A nanobody against a bacterial nucleotidyltransferase domain

The target, a bacterial polymerase beta nucleotidyltransferase domain-containing protein, had this sequence: MLGLSETELLTLRKVFTKFDAIEEVILFGSRAFGTHQKASDVDLAIKGKNIDLDTLAKLKYILEEETNLPYFFDVVIYDKISDKALKMAIDEGGIKIYMQEFKYA

The starting nanobody was: QVQLVESGGGLVQAGGSLRLSCAASGSSGPAYYMGWYRQAPGKQREVVATSVSNLPPNYADSVKGRFTISRDNDKNTVDLQMNNLKPEDTADYYCRAFSFDSSGVLKTYWGQGTQVTVSS

The two are predicted to dock like this:
């Protein structure tokens, strides 16, 4: 399912918890983009307040270089998507794999 | 569209040096991440050296002290200075960078590779 084991999903979530700005992560399929030969890619839409490009690049680096996961990770900041087809594909077919826990102030 | 072009490979005797260069074109700015990877015949591609913005370079244990990665933001290039080369450094060397596609997705791009052969 999703092409990811439960252990791999837990590894992803541990990485996401290191970034306070990341509130949700949505997995979406490369098939939504018409990509045809990236069976190893994992597509992630990142939701949160004030996510910047530095955070996105650090996340991608950690996922690709500091885990034992054998995947490339294609990542996008959800709120900065201007491609309506992509945003609709994520909204309609994306699977939420991480939500930051609410903390009482 | 981003293109990465490597140069500087060749045949060199053990103990020698080579300098690899990777030029990024089609991007409006320097890549946030650029790195050098290599793949020897029959082996998996492995990381050699990485340059992440505002962080010290990172190196594979097998090349520490012998290889140096450096970046020139004005020319949008990243170089790998390889000293004291050994036969086990023989591989295809690939440049890698992160860049955005037209939909705003941050993707990994690879160069075509440059062959390094170290003779004993």

The site comprised a helical face (Leu53 to Glu65), a strand (Phe72 to Val76) and the region around Ser82, Asp83 and Leu86. The binder met it mainly through CDR3, helped by CDR1 and the framework. Both chains are numbered sequentially, without an antibody scheme. Every structure and outcome here was computed, and none was measured. Each round was compared with the template, the best design up to that point.

Once Phe98→Leu/Leu106→Val was introduced in round 1, the predicted interaction weakened greatly, and the binder could not be placed reliably. In the template's CDR3, Phe98 lay against target Lys60 and Tyr61, while Leu106 touched Leu56, Ala57, Lys60 and Val75 and formed a backbone hydrogen bond with Val75. Smaller side chains may have underfilled this surface.

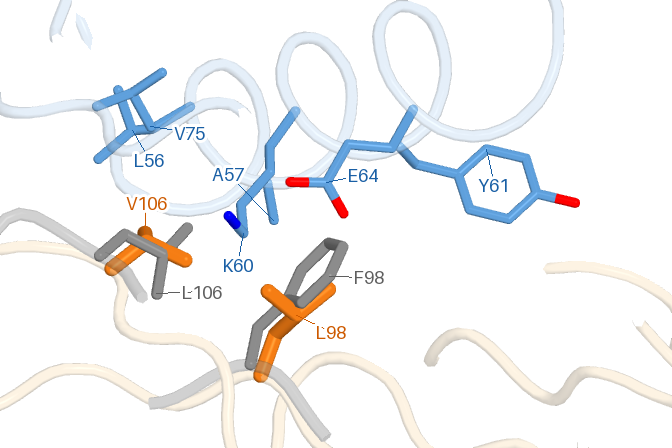
Phe98→Leu/Leu106→Val on the template pose near target Lys60, Tyr61 and Val75, with old side chains gray, new ones orange and target residues blue. Each close-up shows one of several predicted models, with close polar atoms joined by dashes; the text goes by what most predictions agree on, which may be fewer bonds.

Predicted binding, given Tyr32→His/Tyr33→Gln in round 2, dropped sharply, leaving no trustworthy pose. In CDR1, Tyr32 had covered target Leu53 and Ala57, and Tyr33 had rested on Tyr61. More polar replacements probably suited these hydrophobic contacts poorly.

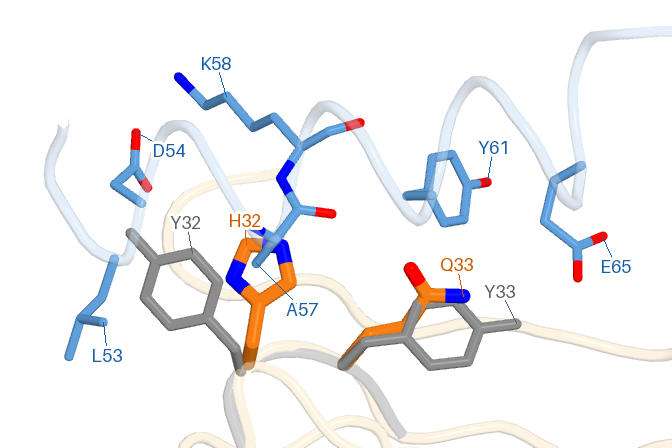
Tyr32→His/Tyr33→Gln on the template pose near target Leu53, Ala57 and Tyr61.

The flag on Phe100→Tyr/Leu106→Gly, in round 3, was a large possible loss of affinity, with an uncertain pose. Phe100 of CDR3 had contacted target Leu53 and Leu56. Tyrosine brought a hydroxyl to that greasy patch, while glycine removed the neighboring leucine side chain and loosened the backbone. Either could have been responsible.

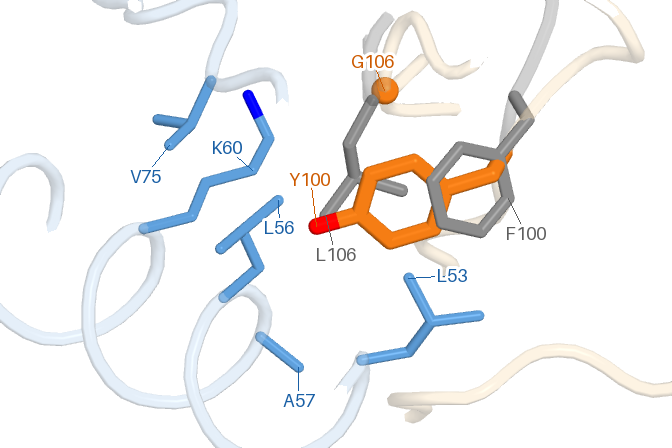
Phe100→Tyr/Leu106→Gly near target Leu53, Leu56 and Val75.

In round 4, the Tyr33→Leu/Val105→Ile variant and the template were predicted to bind about equally. Leu33 kept the contact with target Tyr61, suggesting that a ring was dispensable there. In CDR3, Ile105 retained target Asp74 and Val76 and also reached Leu86, while framework Tyr37 gained packing against target Glu65. The added contacts brought no clear benefit, and the template stayed.

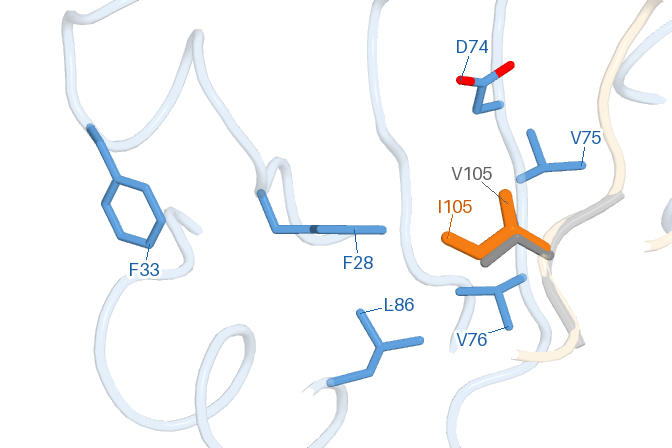
Val105→Ile near target Asp74, Val76 and Leu86.

With Arg96→Leu/Val105→Gln in round 5, the modelled interaction weakened severely and lost its defined pose. Arg96 of CDR3 had formed salt bridges with target Glu64 and Glu65, which leucine cannot do. Glutamine also put an amide where valine had offered a nonpolar surface to target Val76.

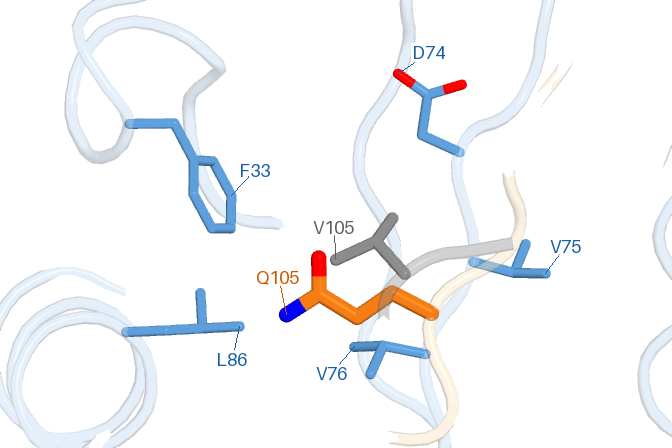
Val105→Gln on the template pose near target Asp74, Val76 and Leu86.

Given Arg96→Tyr/Phe98→Gln in round 6, expected binding fell steeply, again without a dependable placement. The pair removed both the positive charge facing the target's glutamates and the ring against its Lys60 and Tyr61, so their costs could not be separated.

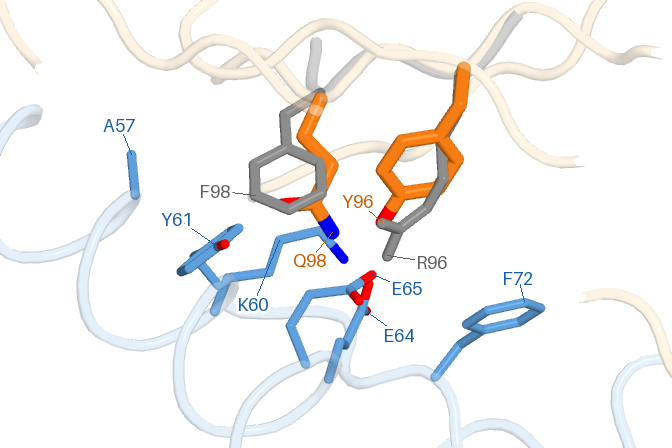
Arg96→Tyr/Phe98→Gln on the template pose near target Tyr61, Glu64 and Glu65.

For Tyr33→Asn/Thr50→Glu, round 7 flagged a large predicted loss, and no credible complex emerged. Asparagine offered target Tyr61 little hydrophobic surface. Thr50 of CDR2 had made no steady contact, but a glutamate there may have been repelled by the target's acidic residues.

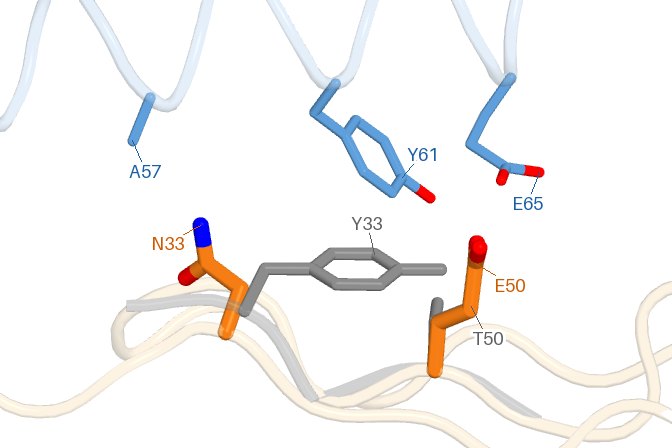
Tyr33→Asn/Thr50→Glu on the template pose near target Tyr61 and Glu65.

The Tyr32→Leu/Gly104→Asp variant of round 8 was predicted to bind more tightly and became the template. Leu32 still covered target Leu53 and Ala57. In CDR3, Gly104 had only grazed target Val75 and Val76, whereas Asp104 hydrogen-bonded to both the backbone and side chain of Ser82. These bonds plausibly helped, although neither change was tested alone. Binder Leu106 lost its contact with target Ala57.

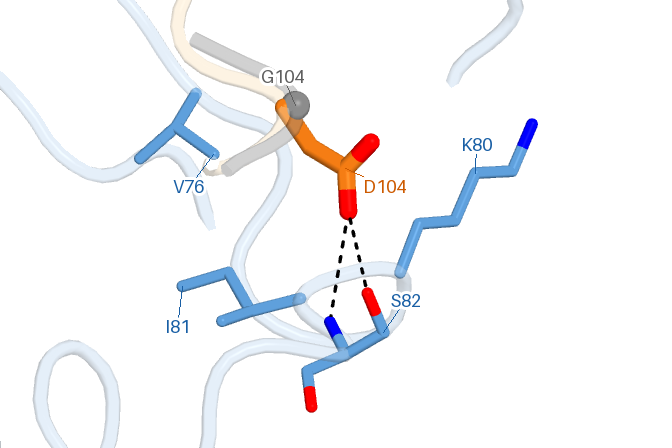
Gly104→Asp near target Lys80, Ile81 and Ser82.

When Phe98→Asp/Thr108→Asn was introduced in round 9, the computed interaction became much weaker. Asn108 in CDR3 preserved threonine's hydrogen bonds to target Lys60 and Glu64 and its contact with Phe72. Asp98 still touched target Lys60 but lost Tyr61, and binder Arg96 now lay near the like-charged Lys60. The contacts thus pointed to the missing ring as the likelier cause.

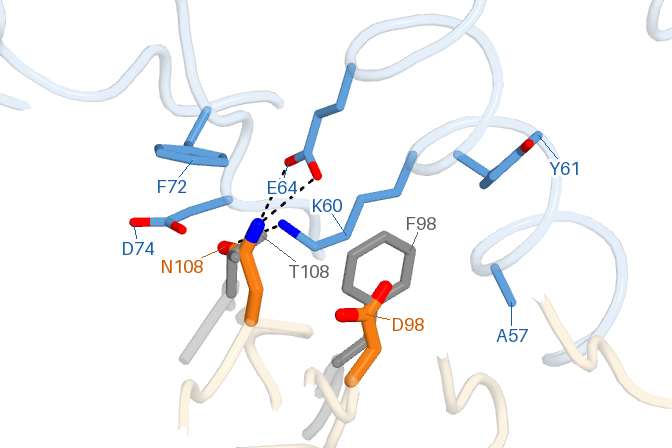
Phe98→Asp/Thr108→Asn near target Lys60, Tyr61, Glu64 and Phe72.

Modelled binding with Ser103→Leu/Leu106→Tyr, in round 10, dropped far below the template's, and the pose was unresolved. Leucine could not replace the hydrogen bond from Ser103 in CDR3 to target Asp83. Tyrosine may also have been too bulky for the space between target Leu56, Lys60 and Val75.

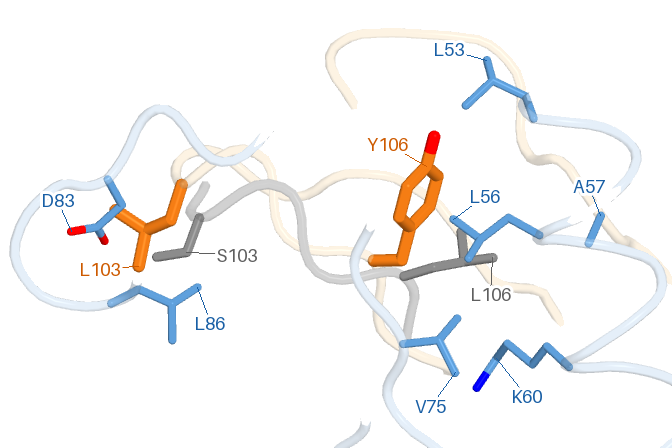
Ser103→Leu/Leu106→Tyr on the template pose near target Leu56, Val75 and Asp83.

The forecast for Tyr33→Asn/Thr108→Ser in round 11 was a major loss of affinity, with no secure pose. Serine kept a hydroxyl for target Lys60 and Glu64 but had less surface for Phe72. Asn33 had now appeared in two poor variants, consistent with target Tyr61 preferring a hydrophobic partner.

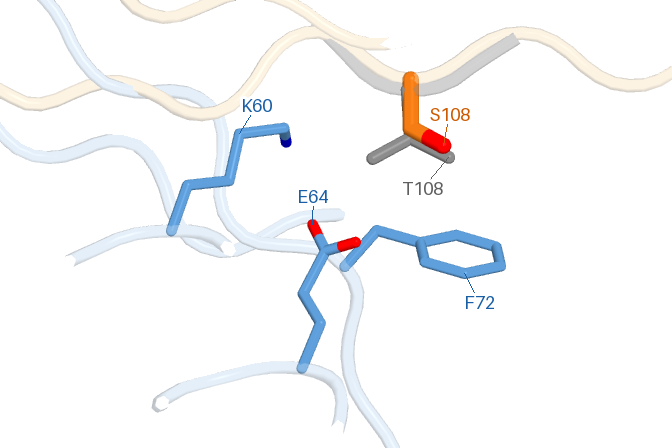
Thr108→Ser on the template pose near target Lys60, Glu64 and Phe72.

In round 12, the Phe98→Met/Leu106→Ile variant was expected to bind far more weakly and could not be positioned with confidence. Both changes preserved hydrophobicity, so shape probably mattered. Methionine lacks a flat face for target Tyr61, and isoleucine branches close to the backbone that had paired with target Val75.

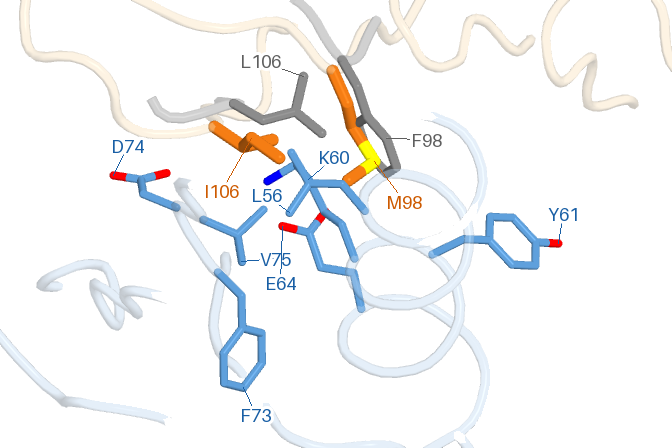
Phe98→Met/Leu106→Ile on the template pose near target Lys60, Tyr61 and Val75.

After Asp104→Phe/Thr108→Asp in round 13, the predicted interaction weakened markedly, with no settled orientation. Phenylalanine gave up the side chain's hydrogen bonds to target Ser82. Aspartate at 108 might have attracted target Lys60, but it also faced the negative charge of Glu64.

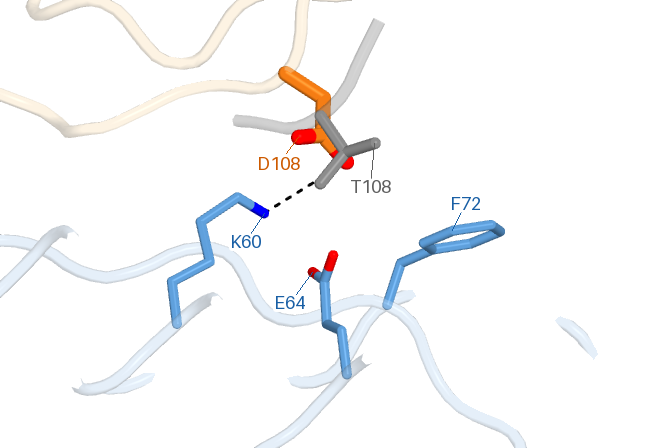
Thr108→Asp near target Lys60, Glu64 and Phe72.

Predicted binding, given Val52→Ile/Thr108→Asn in round 14, rose, and this variant became the template. Val52 in CDR2 had lacked a steady contact, but the larger isoleucine reached target Tyr61. Asn108 kept the hydrogen bonds to target Lys60 and Glu64 while losing Phe72, and binder Leu106 regained Ala57. Better coverage of Tyr61 was a plausible explanation. The result also strengthened the suspicion against Asp98 in round 9.

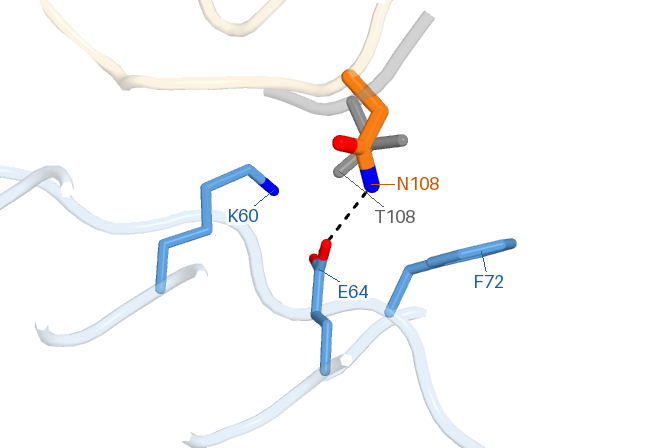
Thr108→Asn near target Lys60, Glu64 and Phe72.

The flag on Tyr33→Leu/Asn54→Thr, in round 15, was a predicted gain in affinity, and both changes entered the template. Leu33 maintained contact with target Tyr61. In CDR2, where Asn54 had no lasting partner, Thr54 hydrogen-bonded to the target's Asp54. Binder Asn108 picked up target Phe72 but lost its bond to Lys60, and Leu106 again left Ala57. Since Leu33 had been part of a neutral pair in round 4, the new hydrogen bond seemed the likelier contributor.

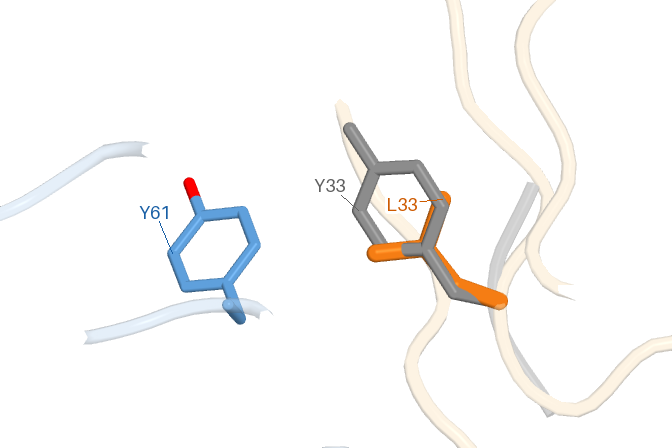
Tyr33→Leu beside target Tyr61.

The Ser53→Gly/Phe98→Met variant of round 16 was predicted to bind more weakly, so the template stayed. Ser53 in CDR2 had nestled against target Asp54 and hydrogen-bonded to it, whereas glycine hardly reached it. Met98 kept target Lys60 and Tyr61 and added Ala57, while binder Asn108 lost Phe72. The missing hydroxyl, the missing ring or both could explain the decline.

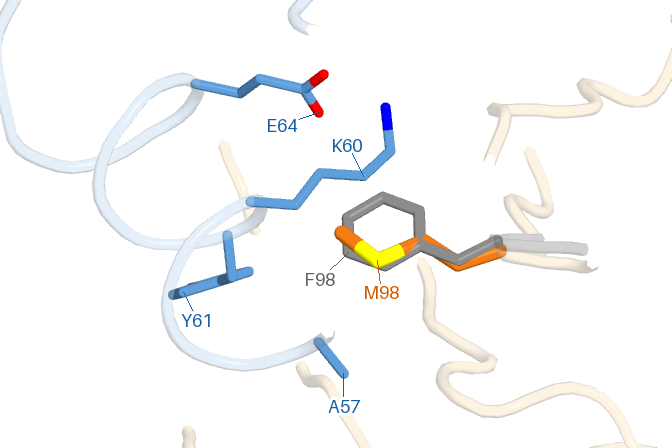
Phe98→Met near target Ala57, Lys60 and Tyr61.

The best design was that of round 15, carrying Tyr32→Leu/Tyr33→Leu/Val52→Ile/Asn54→Thr/Gly104→Asp/Thr108→Asn. It had a confidently modelled interface and was predicted to bind far better than the start.

Its sequence was: QVQLVESGGGLVQAGGSLRLSCAASGSSGPALLMGWYRQAPGKQREVVATSISTLPPNYADSVKGRFTISRDNDKNTVDLQMNNLKPEDTADYYCRAFSFDSSDVLKNYWGQGTQVTVSS

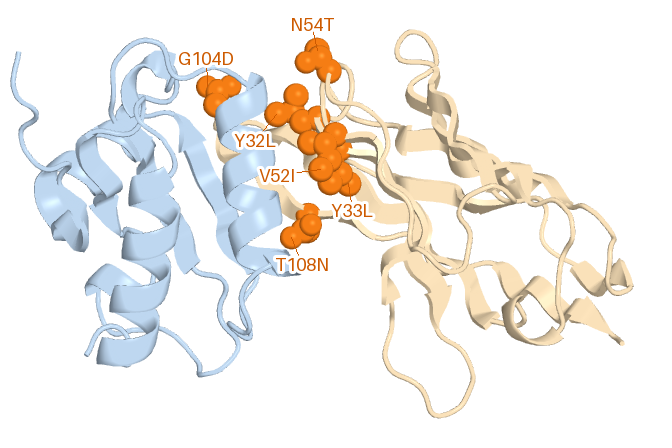
The final complex, with the target pale blue, the binder pale orange and side chains differing from the start as orange spheres.

The predictions favored a hydrophobic core in CDR3: binder Phe98 against target Lys60 and Tyr61, Phe100 against Leu53 and Leu56, and Leu106 beside Val75, with its backbone hydrogen bond intact. Around it, they favored nonpolar side chains at binder positions 32, 33, 52 and 105, with leucine sufficient at the first two. The polar rim was best matched by binder Arg96 facing target Glu64 and Glu65, Asn108 bonding to Glu64, Asp104 to Ser82, Ser103 to Asp83, and small hydroxyl residues at 53 and 54 to the target's Asp54.

The predictions disfavored variants that replaced Arg96, Phe98 or Leu106, put amides at 33, or added acidic side chains near the target's glutamates. Because changes always came in pairs, these preferences remain inferences, best supported where a pattern recurred.